# Tuning a helical minibinder against a Tse2 domain protein

Target sequence: MANQFRDKTWRYRNVFVYFPKELFRIDDGPRIQVKVKSRYRRSGRGIEILSDRYGYVRPKALNPLTYQFPNGLSVHPNTARQQTFIKNYSGEALHIYSIPAGTMLPEKLLLVHDAEDHYSIQPRRHMRLREFHDTLIELFRRSSKCFTQDEWLAAYPEPTDQDDLKSY

Starting binder sequence: MSDLIDYLFDLYDYYQDKALYLLQNYGFTEESREAIQFYADAADDVFKMILALLGGDKEEFKENFEDFKELVKEHQ

This is the structural model for those sequences.
Amino acid sequence: MANQFRDKTWRYRNVFVYFPKELFRIDDGPRIQVKVKSRYRRSGRGIEILSDRYGYVRPKALNPLTYQFPNGLSVHPNTARQQTFIKNYSGEALHIYSIPAGTMLPEKLLLVHDAEDHYSIQPRRHMRLREFHDTLIELFRRSSKCFTQDEWLAAYPEPTDQDDLKSY
Amino acid sequence: MSDLIDYLFDLYDYYQDKALYLLQNYGFTEESREAIQFYADAADDVFKMILALLGGDKEEFKENFEDFKELVKEHQ
């Protein structure tokens, strides 16, 4: 049976080769970590990408009829929902990486708007999981600013995006 | 042979770029969805052939090639 992906309500919205708006990666460690299935993370919840039996990840966004989670690194706009999450975070290692609007993605990557306030950085072509991870690390190294929780809240005192209000 | 593998990578890139071009320029609509689906599926079938060749699996290559030919035939 085909997974309809809420076909009647269209889940997959747009694909970009650049950042159409400022987007943020929130991570509770000192570096970007793509959440892959492992001995520590064995369930589908929280997993961001799966590789095939040959270790390849694939560009699932290019066929919207069969598009499925998990398939990329999650990033989010500065919405009220993001503000609330960051304000209420109680751990010690929160890092927020900002990538500005207009930033070009490297040739190997796509950015997908696939739900209200959810964007996903995905492979543009089949590649090994390690290659995908390394390409993401380089993107964030070249193009992001990293904030602690307190630094981010000072720099972004108010939401600047309303994608979370379009969730009907 | 590297010539075949190079050709298949070029074909793969062509199909991927067509799917992306259609998505970006026309979006996913009743008019464009069939073409986007074909190009994305064709790219995936070509990549399976590439993997079979790189792994030296002639039977897998033959099977994947037959799947690819059937996909192209059904589209035309």
């Amino acid at each position: 049976m085909a997974n309809q992906f809420r076909d009647k309500t269209w889940r997959y919205r747009n694909v970009f080769v650049y950042f159409p708006k400022e987007l943020f990666r929130i991570d509770d460690g000192p570096r970007i970590q793509v959440k892959v299935k492992s001995r520590y993370r064995r369930s589908g919840r929280g997993i961001e990408i799966l590789s095939d039996r040959y270790g390849y990840v694939r560009p699932k966004a290019l066929n919207p009829l069969t598009y499925q989670f998990p398939n990329g690194l999650s990033v989010h706009p500065n919405t009220a929902r993001q503000q609330t999450f960051i304000k209420n975070y109680s751990g010690e290692a929160l890092h927020i990486y900002s990538i500005p609007a207009g930033t070009m993605l490297p040739e190997k990557l796509l950015l997908v708007h696939d739900a209200e306030d959810h964007y996903s950085i995905q492979p543009r072509r089949h590649m090994r999981l390690r290659e995908f991870h390394d390409t993401l690390i380089e993107l964030f190294r070249r193009s992001s600013k990293c904030f602690t929780q307190d630094e981010w809240l000072a720099a972004y005192p108010e939401p600047t995006d309303q994608d979370d209000l379009k969730s009907y | 042979m590297s010539d075949l593998i190079d050709y298949l990578f070029d074909l793969y890139d062509y199909y991927q770029d067509k799917a992306l071009y259609l998505l970006q320029n026309y979006g996913f609509t009743e008019e464009s969805r069939e073409a986007i689906q074909f190009y994305a599926d064709a790219a995936d079938d070509v990549f399976k052939m590439i993997l079979a060749l790189l792994g030296g699996d002639k039977e897998e290559f033959k099977e994947n090639f037959e799947d690819f030919k059937e996909l192209v035939k059904e589209h035309q």

The target was a Tse2 ADP-ribosyltransferase toxin domain-containing protein from Aspergillus ochraceoroseus, and the site consisted largely of loops. Helix 1 of the 76-residue binder lay against target V15, L62, R124 and H126, helix 2 ran past target Y56, R58 and N63, and the loop between them reached target W10, P64 and L65.

All structures and outcomes here were computed, with binding effects predicted from modelled interfaces and never measured. Each trial was compared with the baseline, the best design up to that point.

## The two contact helices

Trial 1 made L20K in helix 1, where the leucine had packed against target L62, L110 and R124. The variant scored below the baseline and could not be placed reliably on the target. A positive charge was probably unwelcome between two leucines and an arginine.

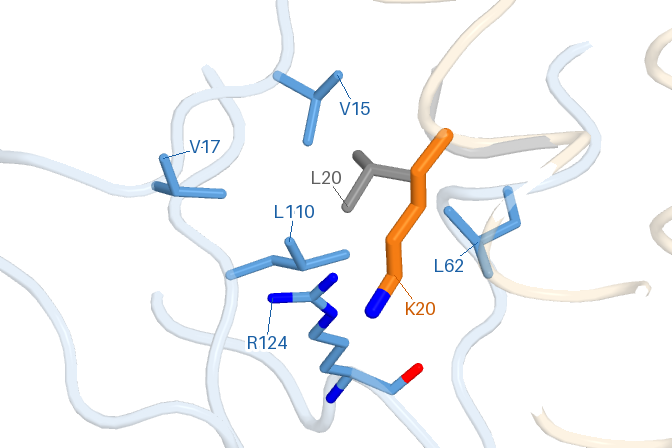
L20K overlaid on the earlier pose near target L62, L110 and R124, with the old side chain gray, the new one orange and target residues blue. Only one of the repeated predictions is pictured each time, with dashes for its possible hydrogen bonds; a bond that most other predictions lack is treated as absent in the text.

Trial 2 combined Y12L, D17Q and F28Y. Binder Y12 had hydrogen-bonded to target H126, D17 had formed a salt bridge with target R124, and F28 had rested on target W10, P64 and L65. This set scored below the baseline, with an uncertain pose. Losing the hydroxyl or the charge may have hurt, but neither was tested alone.

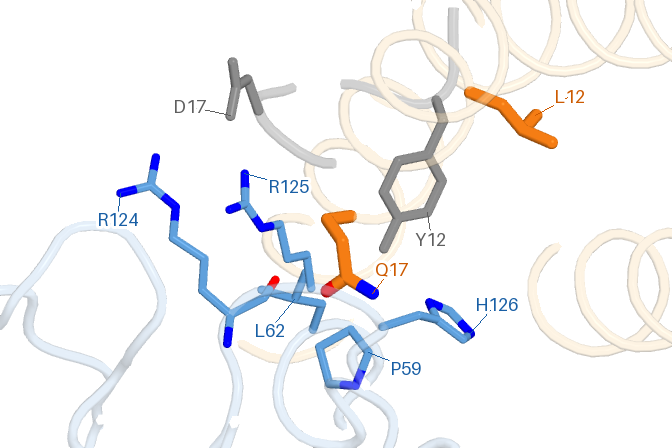
Y12L and D17Q overlaid on the earlier pose near target R124, R125 and H126.

Trial 3 introduced R33Q, Q37I and F47A along helix 2. R33 had grazed target L65, Q37 had grazed target N63 and L65, and F47 had packed against target Y56 and H126. The result scored below the baseline and yielded no dependable model of the complex. Removing the aromatic ring was one plausible cause.

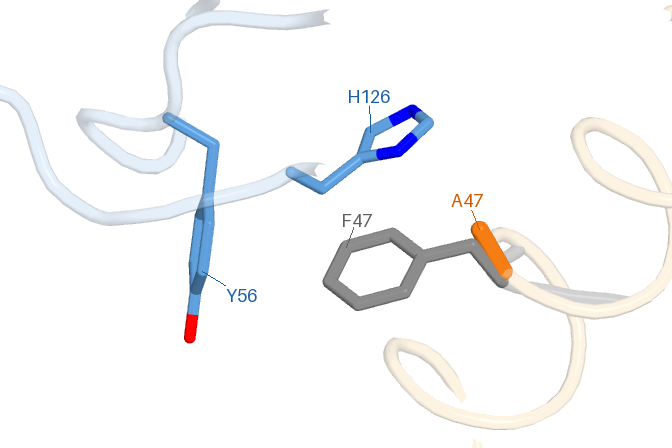
F47A overlaid on the earlier pose beside target Y56 and H126.

## The connecting loop and the edges of the site

Trial 4 made N25K, F28N and E34R. Only F28 had a steady contact, on target W10, P64 and L65. The variant scored far above the baseline and replaced it. N28 touched just P64, while K25 and R34 held no steady contacts. Elsewhere, binder L23 gained packing on target Y12, and binder Q37 on target N63. A smaller loop residue may have let the helices settle, though the added positive charge could also have contributed.

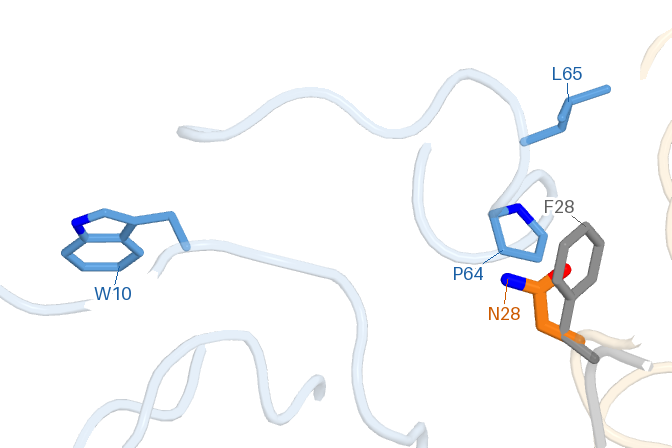
F28N beside target W10, P64 and L65.

In trial 5, E60S shortened a helix 3 residue that had brushed target Y54. It scored below the baseline. The serine made no steady contact, and binder Q37 lost its packing on target N63. The glutamate's reach or charge apparently helped even at this edge.

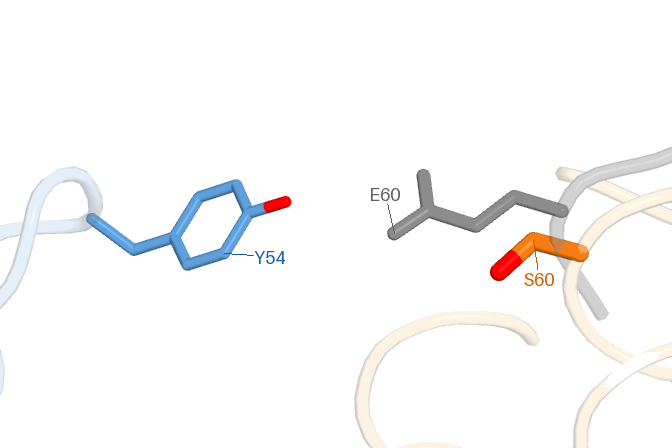
E60S near target Y54.

Trial 6 tested Q24L in helix 1, where the glutamine had only skimmed target V17. Scoring above the baseline, it was carried forward. The leucine packed on V17, probably because a nonpolar side chain suited the valine better than an amide did. Binder N28 and R33 gained packing on target Y12 and P64, respectively. The improvement came even though binder D17 lost its salt bridge to target R124 and binder R33 moved near the like-charged target R11.

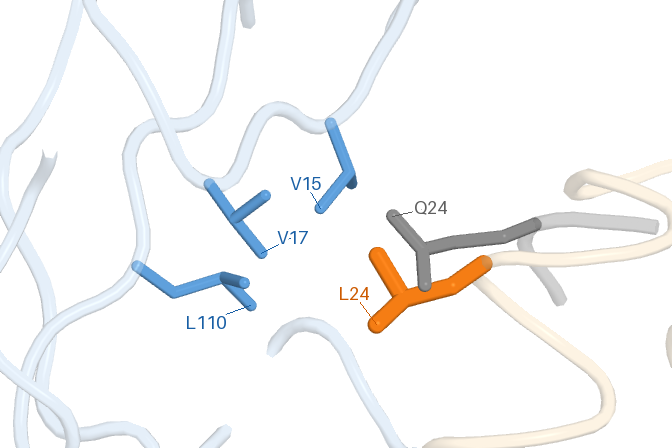
Q24L beside target V15, V17 and L110.

## Helix 2 and the binder's periphery

Trial 7 brought together T29I, K48D and L51M. T29 and K48 had no steady partners, while L51 had packed on target Y56. The combination scored above the baseline, and all three substitutions were kept. D48 formed a salt bridge with target R58, M51 reached both target Y54 and Y56, and I29 stayed free. Binder F47 also gained packing on R58, and binder R33 no longer sat near target R11. Charge pairing and methionine's longer reach were both plausible contributors.

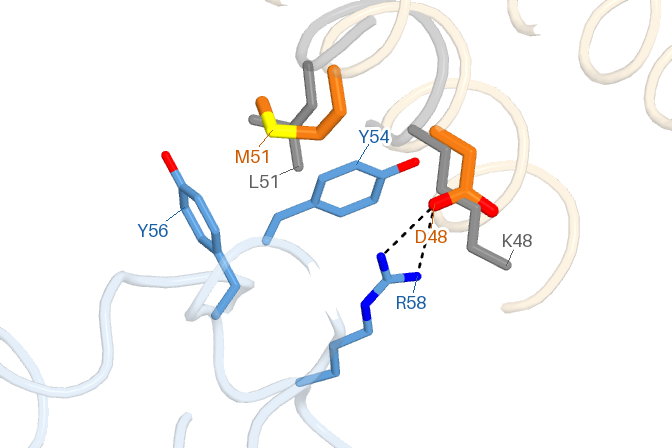
K48D and L51M with target Y54, Y56 and R58.

Trial 8 placed S2K at the start of helix 1, where the serine had no steady target contact. The variant scored level with the baseline and was not kept. The lysine found no partner either, as expected so far from the site.

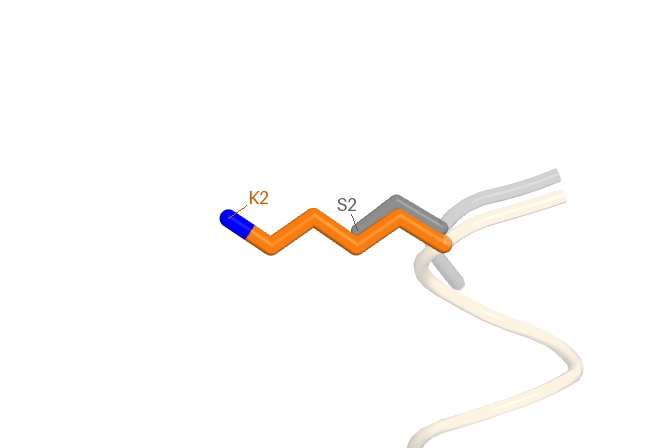
S2K, with no target residue close enough to be drawn.

Trial 9 made I36R in helix 2, replacing an isoleucine that had packed on target P64. It scored about even with the baseline, so I36 stayed. The arginine packed on target L62 and P64 and hydrogen-bonded to the backbone of target A61 and L62. Helix 1 and the loop also gained packing, but binder R33 and Q37 lost contacts around target N63 and L65. The gains and losses seemed to cancel.

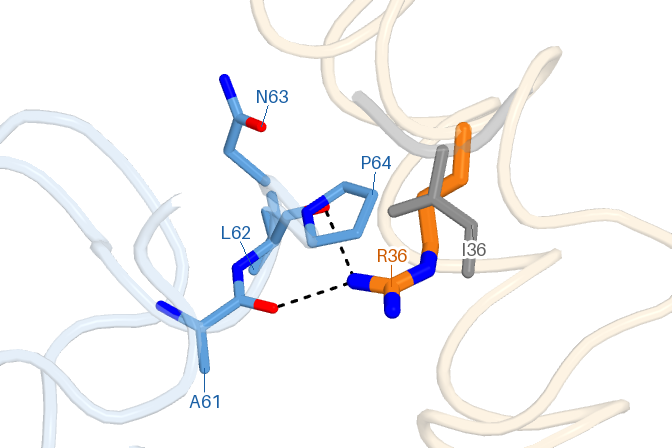
I36R beside target A61, L62, N63 and P64, with the old binder overlaid on the new pose.

## The central contact face

Trial 10 tried L24W, enlarging the binder residue that had packed on target V17. This scored far below the baseline. The tryptophan still touched V17, so the contacts alone did not explain the drop. Its large, rigid ring may have fitted poorly where leucine had sufficed.

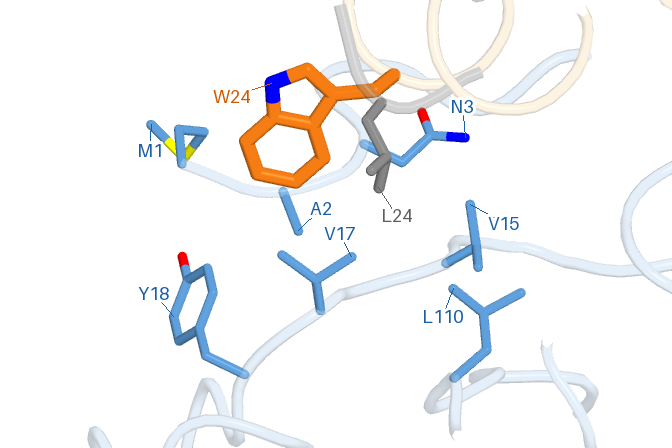
L24W near target V15, V17, Y18 and L110.

Trial 11 trimmed three side chains with Q16N, L20A and R33A. Q16 had hydrogen-bonded to the backbone of target R124 and packed on target R125. L20 had touched target L62 and R124, and R33 had lain across target W10, P64 and L65. The variant scored on a par with the baseline and was set aside. N16 kept the hydrogen bond, A20 kept both partners, A33 retained only L65, and binder A19 gained packing on target L62. Position 20 thus appeared to tolerate a small nonpolar residue, at least in this combination.

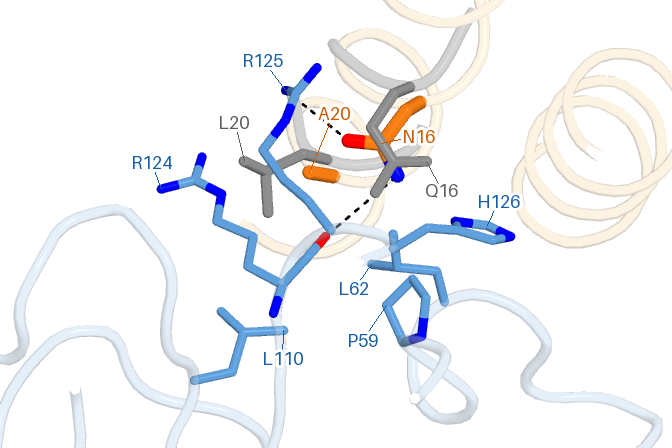
Q16N and L20A near target L62, R124 and R125.

Trial 12 combined Q37F, D44S and F47W. Q37 had hydrogen-bonded to target N63, T66 and the backbone of L65. D44 had paired with target R58 and hydrogen-bonded to target H126, while F47 had packed on target Y56, R58 and H126. The set scored far below the baseline. F37 kept the packing but none of the hydrogen bonds, S44 made only a hydrogen bond to R58, and W47 lost contact with R58. Dismantling this polar network probably mattered, though no single substitution could be blamed.

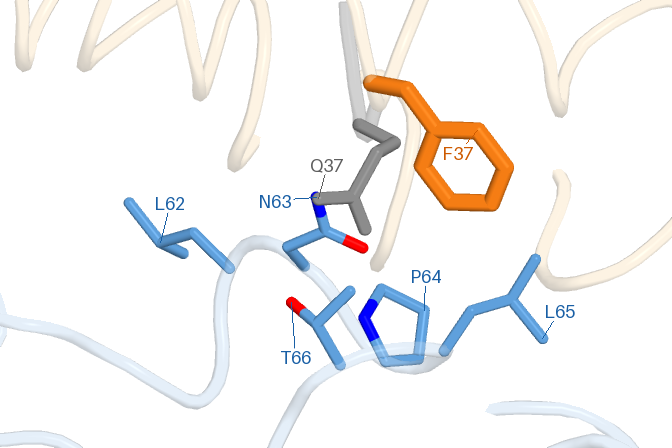
Q37F beside target N63, P64, L65 and T66.

In trial 13, L24E put an acid in place of the leucine on target V17. It scored below the baseline. The glutamate formed a salt bridge with target R124, and binder E60 gained packing on target Y54, but the V17 contact disappeared. The new ion pair evidently did not repay the lost hydrophobic packing.

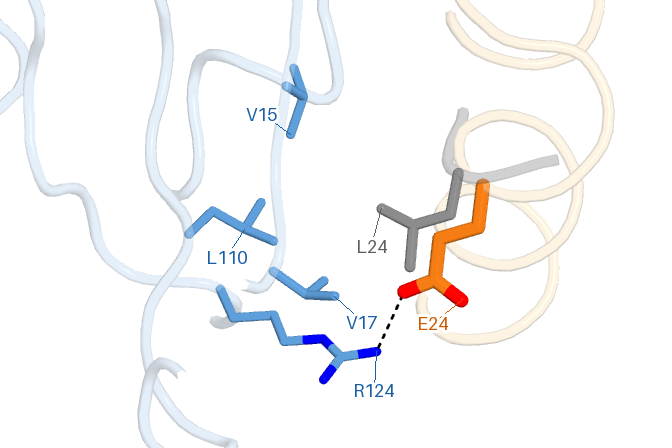
L24E near target V15, V17 and R124.

Trial 14 made L23F, E30D and D48G. L23 had packed on target V15 and L62, E30 had no steady partner, and D48 had paired with target R58. Together they scored far below the baseline. F23 traded L62 for target Y12, D30 stayed free, and G48 lost the salt bridge. Binder D17 regained target R124, but binder Q37 and F47 lost contacts with target T66 and R58, respectively. The bulkier ring, the missing charge or glycine's tendency to loosen helices could each have contributed.

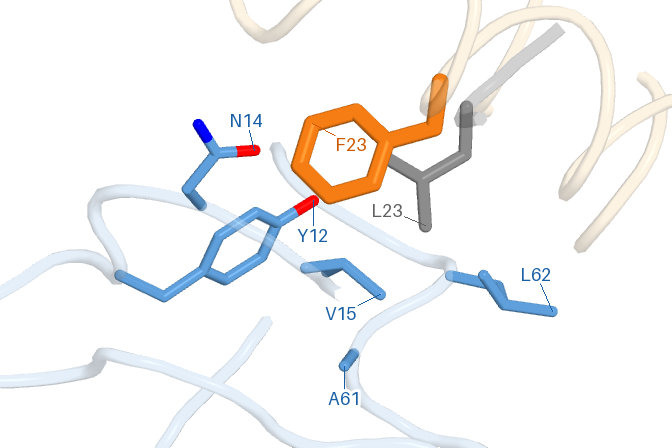
L23F near target Y12, V15 and L62.

## The loop at position 29

Trial 15 tested I29Y at a binder position without steady target contacts. It scored about the same as the baseline and was not adopted. The tyrosine gained no partner, and binder D13 lost a salt bridge with target R125 at no evident cost.

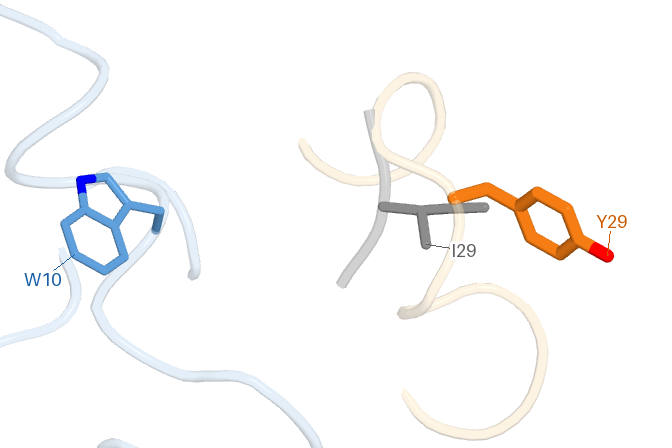
I29Y near target W10.

Trial 16 made I29T, returning the same unpaired position to its starting residue. This scored level with the baseline, which stayed unchanged. Threonine also made no steady contact, suggesting that the gain in trial 7 came from K48D, L51M or both.

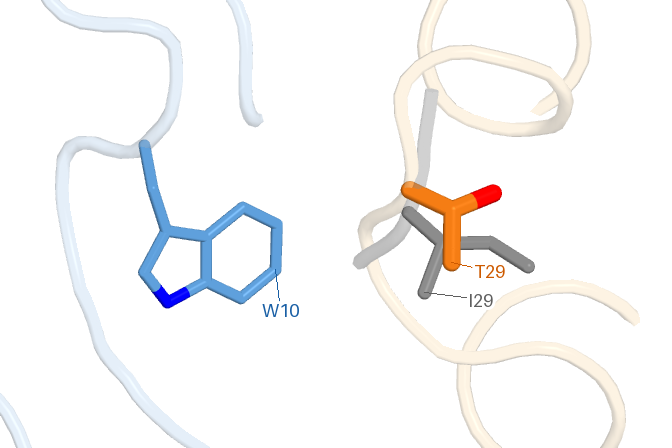
I29T near target W10.

## What this target wants

The best design came from trial 7 and carried Q24L, N25K, F28N, T29I, E34R, K48D and L51M. It scored far above the start, with a confidently modelled interface.

Final binder sequence: MSDLIDYLFDLYDYYQDKALYLLLKYGNIEESRRAIQFYADAADDVFDMIMALLGGDKEEFKENFEDFKELVKEHQ

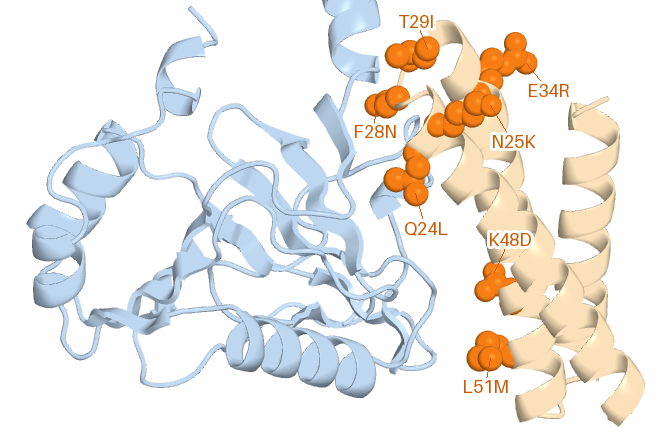
The final complex, with the target pale blue, the binder pale orange and side chains that differ from the start shown as orange spheres.

The predictions favor modestly sized nonpolar residues on helix 1, with binder L20 and L23 against target L62 and V15, and L24 on target V17. Position 24 gave the clearest evidence, as leucine outscored glutamine, glutamate and tryptophan. Lysine at 20 is best avoided.

They also favor acids facing the target's arginines: binder D44 and D48 at R58, D13 and D17 at R125, and E60 at R53. Binder Y12 and Q16 supplied hydrogen bonds to target H126 and R124, Q37 to target N63, L65 and T66, and the small polar N28 to the backbone of target Y12. Binder F47 and M51 covered target Y56. Most of these assignments rest on modelled contacts and grouped substitutions, so they are less certain.

Binder positions 2 and 29 appeared permissive. Elsewhere, the predictions argue against adding large aromatic rings at 23, 37 or 47 while stripping acids from helix 2, and against assuming that an extra salt bridge or hydrogen bond will improve a design.